# Substitutions in a minibinder against a Bacteroidota DUF1987 protein

The starting design is a 63-residue minibinder that lays two helices against a DUF1987 domain-containing protein from Bacteroidota.

Starting design: NEEEKEERRAIRREIMVIILELMLIEEDLAKRFGSEEAEEIEKAIMKILEFFMELMYEEQKNQ

Target: MDDLILKGSSVTPFVRLTASGEMNFQGRCIPENPQELFDELISWFNEYAVSPAAKTVLTFRFEYLNSASVKNVLHLLKTLVELLGDASELIVRWVYEEDDEIILEAGESLQMLLKIPFEFVPVPES

All structures here are modeled, and the effects on binding are estimates that no experiment has tested.

Binder helix 1 sets R9, R12 and R13 against an acidic patch formed by target E101, E105 and E108. Further along, V17, L20 and L24 meet a nonpolar surface that includes target L74, M112 and L113. On helix 2, E42 pairs with target K71, M46, L49 and M53 gather around target S67, and M56, Y57 and Q60 cover target I102. Throughout, residues numbered up to 63 are the binder's, and higher numbers are the target's.

## E to I at position 42, Y to H at position 57

In the starting design, E42 forms a salt bridge with target K71, while Y57 rests on target Y64 and I102 and hydrogen-bonds to the L65 backbone. With isoleucine and histidine in their places, predicted affinity falls sharply. H57 keeps the packing, but both polar links disappear and M53 loses much of its contact. Either lost link could be responsible.

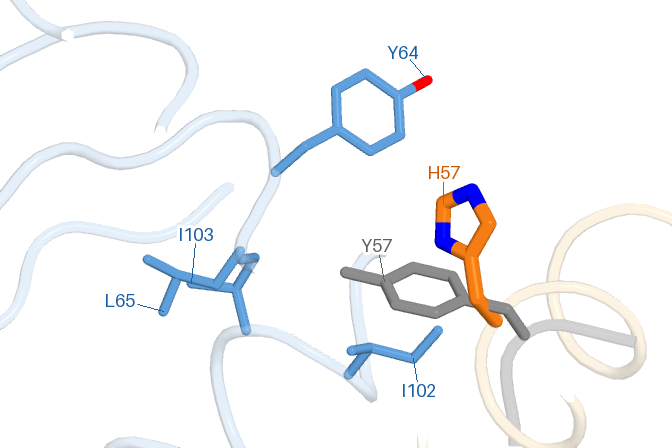
Y to H at position 57 beside target Y64, L65 and I102, with the old side chain gray, the new one orange and target residues blue. These views use one predicted model apiece and draw its polar contacts as dashes; the text follows the consensus of the predictions, so the two can differ.

## R to I at position 13, M to I at position 23

R13 lies along target E105, E108 and M112, with a salt bridge to E108 and a backbone hydrogen bond to S109. M23 touches target K71. The design with both isoleucines ranks higher and becomes the running best.

I13 keeps the packing without the polar bonds, I23 adds target L74, and L20 moves from V70 to S109 and L110. A closer nonpolar fit along helix 1 may outweigh the lost salt bridge, though neither substitution can be credited alone.

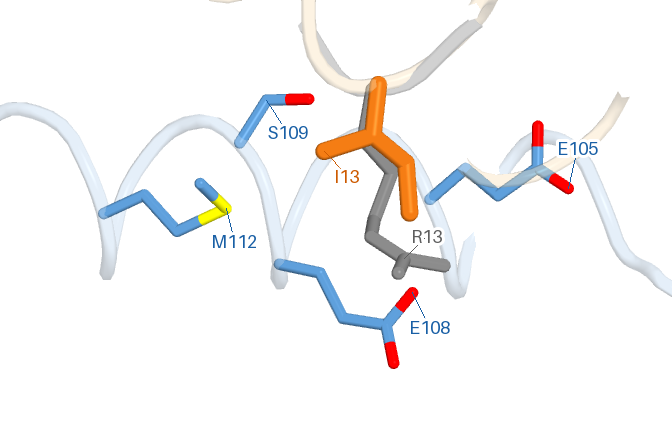
R to I at position 13, with target E105, E108, S109 and M112.

## R to N at position 9, E to K at position 27

In the running best, R9 forms salt bridges with target E105 and E108, and E27 hydrogen-bonds to target H75. This design ranks lower. N9 and K27 still touch E105 and H75, respectively, but make none of those bonds. A short, neutral asparagine probably suits the acidic patch poorly, and K27 may add to the cost.

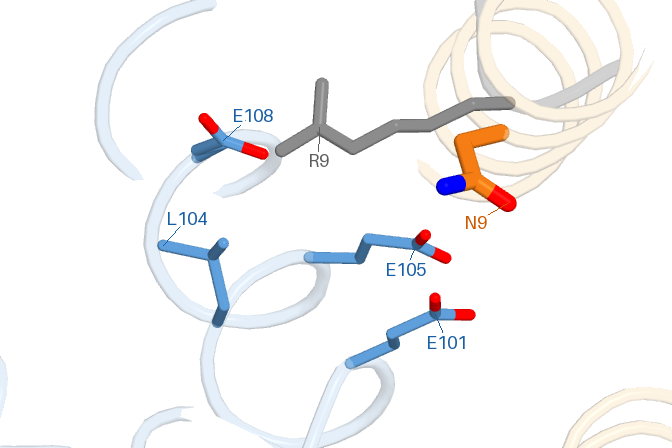
R to N at position 9, near target E101, E105 and E108.

## E to S at position 27, Y to K at position 57

Serine replaces the glutamate bonded to target H75, and lysine replaces the tyrosine that contacts Y64, L65 and I102. The design ranks far lower. Its placement on the target is too uncertain for contacts to be read, so loss of the aromatic ring is only a plausible cause.

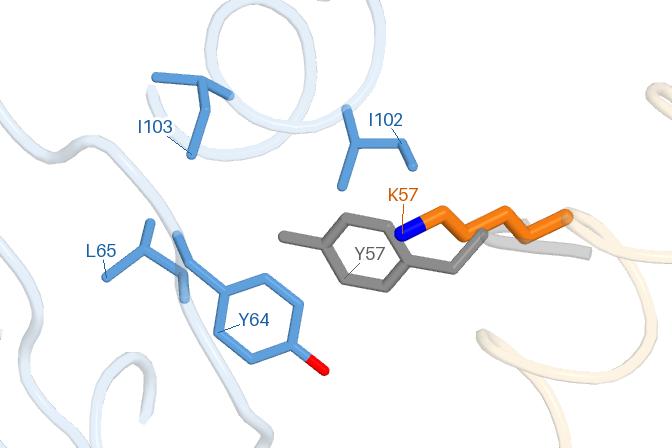
Y to K at position 57, overlaid on the running best's pose beside target Y64, L65 and I102.

## I to A at position 23, Q to E at position 60

I23 sits against target K71 and L74, while Q60 touches target I102 and hydrogen-bonds to the E101 backbone. Predicted affinity falls. A23 only grazes K71, and E60 loses the hydrogen bond while bringing a negative charge close to target D100. Thinner packing and charge repulsion may both contribute.

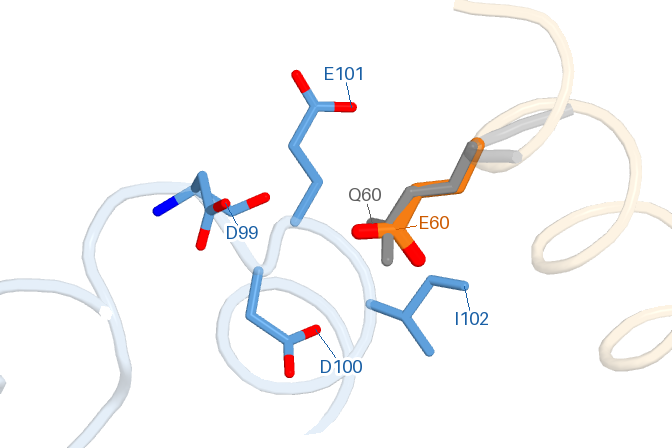
Q to E at position 60, among target D99, D100, E101 and I102.

## I to L at position 23, L to Y at position 49

Leucine takes over from the isoleucine on target K71 and L74, and tyrosine from the leucine on S67. A large fall in predicted affinity follows. L23 misses L74, and Y49 reaches target V70 as M53 loses both V70 and L65. The bulky ring may be crowding its neighbor off the surface.

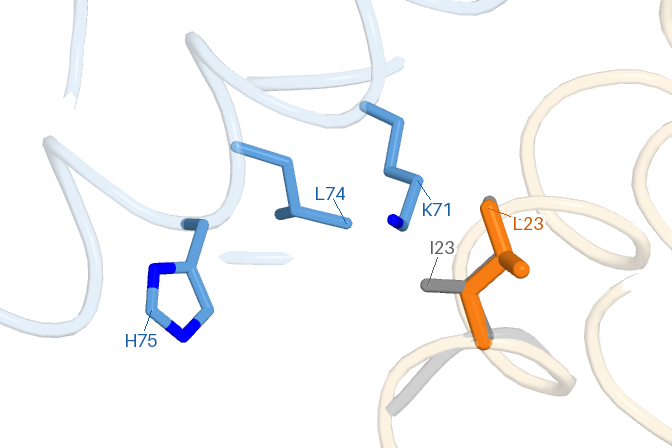
I to L at position 23, facing target K71, L74 and H75.

## I to L at position 13, L to A at position 20

I13 contacts target E105, E108 and M112, and L20 spans target L74, S109 and L110. The pair of substitutions ranks lower. L13 trades E105 for S109, whereas A20 makes only faint contact with L74 and L113. Alanine probably leaves unfilled the space that leucine occupies.

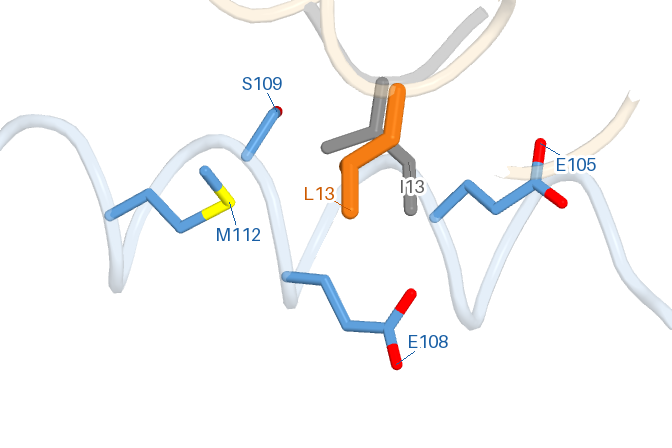
I to L at position 13, alongside target E105, E108, S109 and M112.

## E to S at position 27, Q to F at position 60

Both outgoing residues make hydrogen bonds, E27 to target H75 and Q60 to the E101 backbone. Predicted affinity is essentially unchanged, and the running best stands. S27 scarcely reaches H75, and F60 lies on E101 and I102. The bonds appear dispensable or replaceable, which points to K57 as the main liability in the earlier design containing S27.

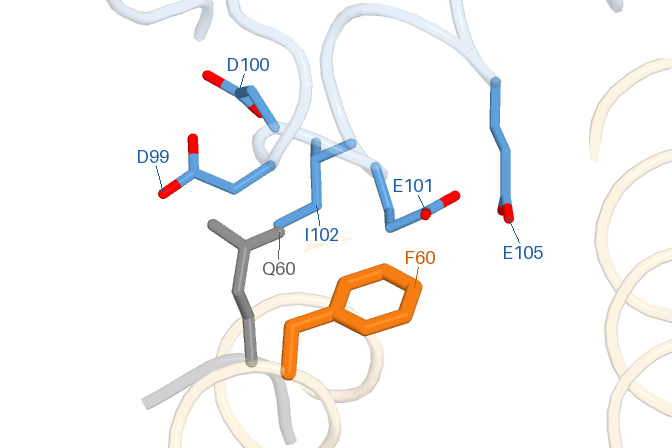
Q to F at position 60, with target E101 and I102.

## E to D at position 42, Q to I at position 60

E42 pairs with target K71, and Q60 meets E101 and I102. With aspartate and isoleucine there, the design ranks about level with the running best and is not kept. D42 preserves the salt bridge, suggesting that charge matters more here than length. I60 rests on E101 and I102, and a new hydrogen bond from Q63 to E101 may offset the one lost.

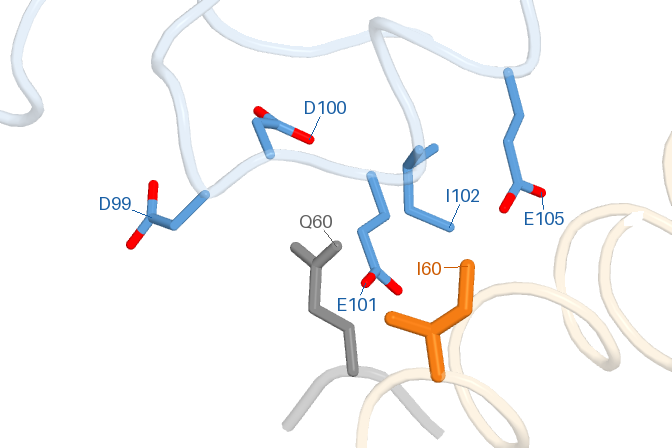
Q to I at position 60, beside target E101 and I102.

## L to Q at position 49, Q to W at position 60

Glutamine replaces the leucine touching target S67, and tryptophan replaces the glutamine at E101 and I102. Predicted affinity falls steeply. Q49 still touches S67, and W60 contacts D99, D100 and I102, bonding to the D99 backbone, while M53 loses L65. These contacts do not explain so large a fall, although both designs that replace L49 fare badly.

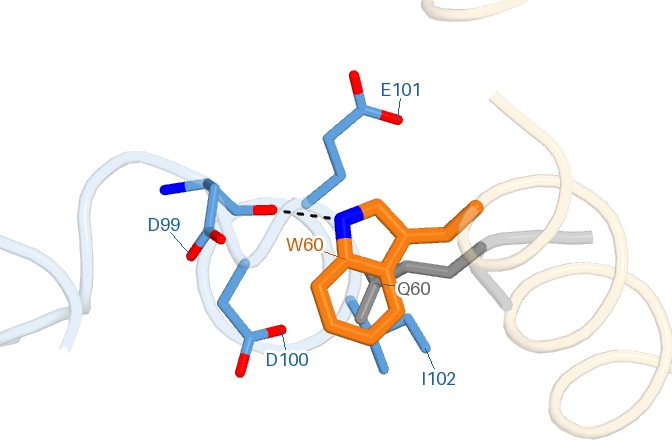
Q to W at position 60, near target D99, D100 and I102.

## L to V at position 20, Q to N at position 63

L20 lies against target L74, S109 and L110, while the terminal Q63 only brushes E101. Shortening both gives a design that ranks lower. V20 keeps L74 and gains L113 but loses S109 and L110, and N63 has no lasting contact. Since Q63 touches so little, the shorter reach of valine is the likelier cause.

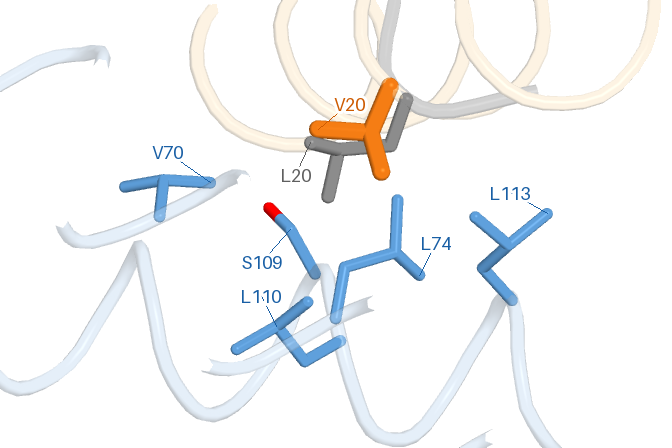
L to V at position 20, among target L74, S109, L110 and L113.

## L to V at position 24, E to D at position 42

L24 covers target L74 and L113, and E42 pairs with K71. The ranking hardly moves, and neither substitution is carried forward. V24 touches L74 and K78, and D42 again holds the salt bridge. L20 picks up L113, perhaps compensating for the smaller valine.

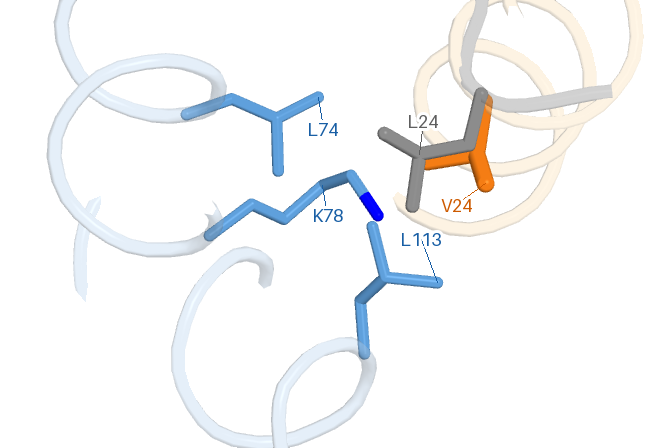
L to V at position 24, with target L74, K78 and L113.

## R to I at position 9, L to I at position 20

R9 bridges to target E105 and E108, and L20 contacts L74, S109 and L110. With isoleucine at both positions, the design ranks much lower. I9 touches E105 but cannot pair with its charge, I20 contacts only L113, and I23 and L24 each lose packing. Lost charge pairing and a poor fit of the β-branched side chain at position 20 may compound each other.

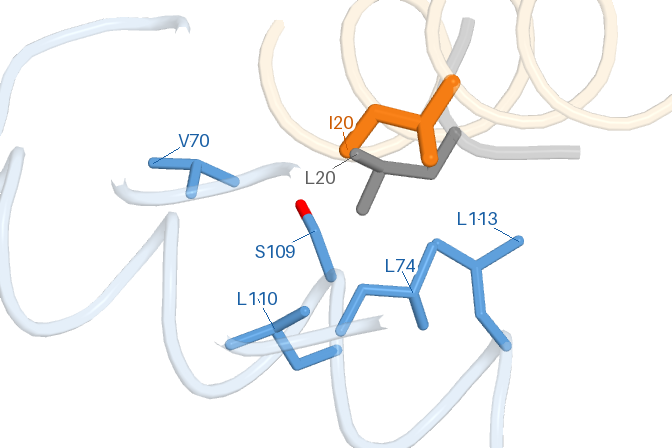
L to I at position 20, facing target L74, S109, L110 and L113.

## I to V at position 13, E to D at position 21

These substitutions trim I13, which touches target E105, E108 and M112, and E21, which touches L113. Predicted affinity holds about steady, leaving the running best in place. V13 keeps E105 and makes a backbone hydrogen bond to S109, and D21 still reaches L113. Both positions seem to tolerate a shorter side chain of similar chemistry.

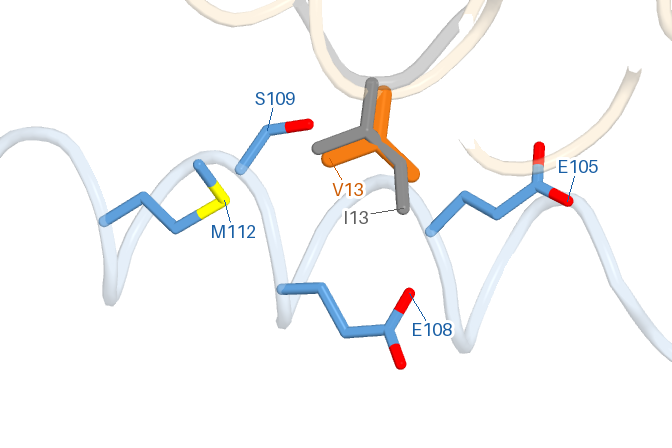
I to V at position 13, beside target E105, E108, S109 and M112.

## R to K at position 9, Q to I at position 60

R9 pairs with target E105 and E108, while Q60 touches I102 and bonds to the E101 backbone. Predicted affinity rises, and both substitutions join I13 and I23 in the running best.

K9 lies along E105 and keeps the salt bridge to E108, and I60 sets a nonpolar side chain against E101 and I102. I60 brings no gain when paired with D42, so lysine or the combination may be responsible. The contacts do not settle this, since V17 gains L113 while other interactions, including the salt bridge from R12 to E101, are lost.

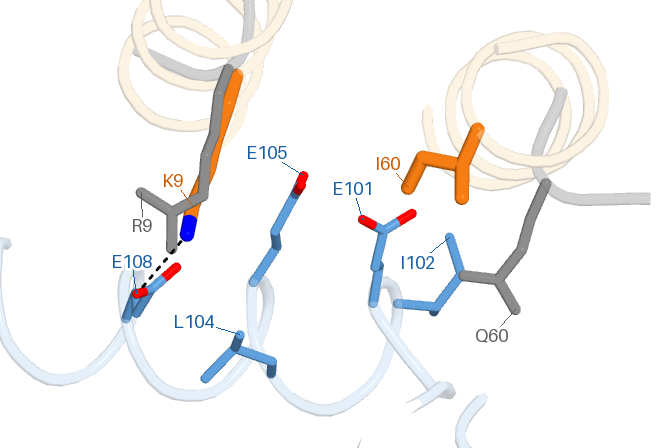
R to K at position 9 and Q to I at position 60 near target E101, I102, E105 and E108, with the old binder overlaid on the new pose.

## E to Q at position 27, Y to F at position 57

In the new running best, E27 only skims target K71 and H75, and Y57 rests on I102. This design ranks far lower. The binder shifts, with F57 contacting N66, S67, V70, I102 and A106, Q27 grazing K78, and V17 leaving S109 and M112. Without its hydroxyl, the ring may settle where it pulls helix 1 out of register.

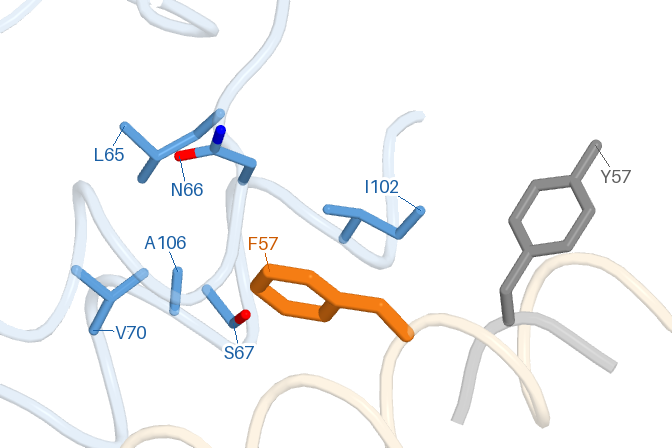
Y to F at position 57, among target N66, S67, V70, I102 and A106.

## E to A at position 27, K to A at position 61

E27 has only marginal contact with target K71 and H75, and K61 has no persistent partner. Alanine at both leaves predicted affinity much the same, and the design is not kept. A27 just brushes H75 and A61 stays clear of the target, so neither position appears to contribute much.

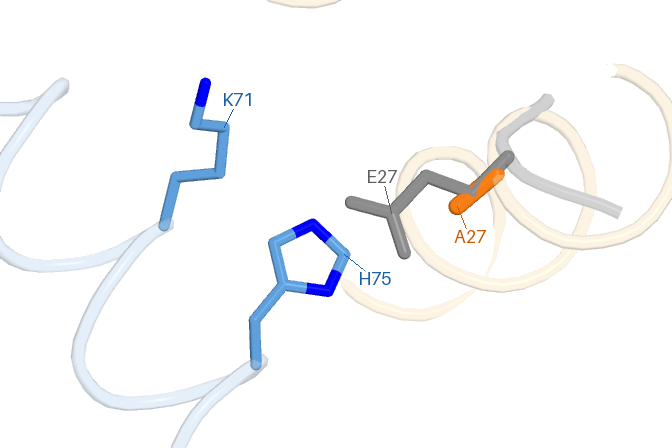
E to A at position 27, near target K71 and H75.

## K to F at position 9, E to I at position 21

K9 touches target E105 and pairs with E108, and E21 leans on L113. When both become nonpolar, predicted affinity falls markedly. F9 spreads over L104, E105 and E108, and I21 keeps L113. The extra packing probably cannot replace a positive charge at the acidic patch, though I21 may also carry a cost.

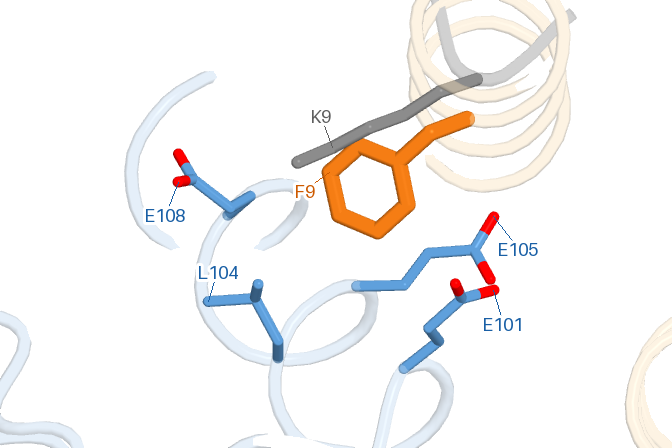
K to F at position 9, with target L104, E105 and E108.

## I to E at position 13, M to I at position 16

I13 sits on target E108 and M112, and M16 on S109. The design ranks lower than the running best. I16 keeps S109, but E13 loses M112 and places its carboxylate near E105 and E108. Repulsion is a likely cause, and lost contacts at L20 and I23 may add to it.

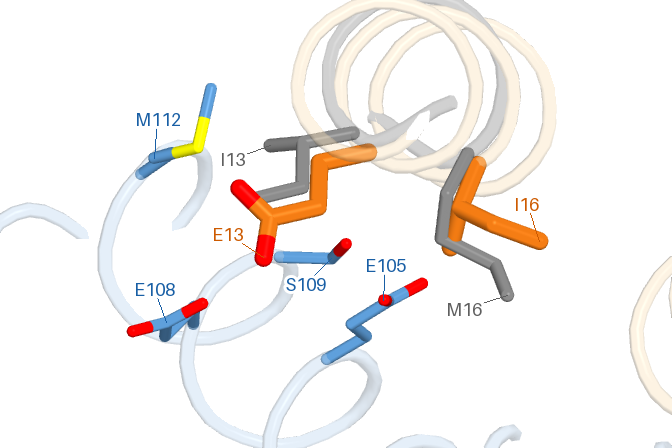
I to E at position 13 and M to I at position 16, beside target E105, E108, S109 and M112.

## The final design: K9, I13, I23 and I60

The best design overall ranks higher than the start and has a confidently predicted interface. It carries R to K at position 9, R to I at position 13, M to I at position 23 and Q to I at position 60.

Final design: NEEEKEERKAIRIEIMVIILELILIEEDLAKRFGSEEAEEIEKAIMKILEFFMELMYEEIKNQ

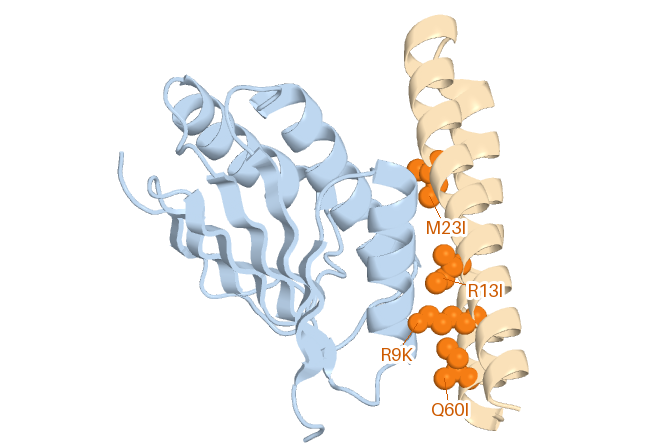
The final complex, with the target pale blue, the binder pale orange and side chains that differ from the start as orange spheres.

Because the substitutions come in pairs, preferences at single positions are inferences. At the target's acidic patch, the predictions favor a positive residue at binder position 9, lysine in the best design, alongside R12. Position 13 suits isoleucine or valine. Against target L74 and its neighbors, they favor leucine at position 20 and isoleucine at 23, supported by nonpolar residues at 17 and 24.

On helix 2, the predictions favor an acidic residue at position 42 for target K71, leucine at 49 beside M53, and tyrosine at 57 against target I102. Position 60 accepts isoleucine, phenylalanine or glutamine, while 27 and 61 seem to matter little. The predictions weigh against removing the charge at position 9 or 42, placing an acid at 13 or 60, shrinking or reshaping the side chains at 20 and 23, and replacing L49 or Y57.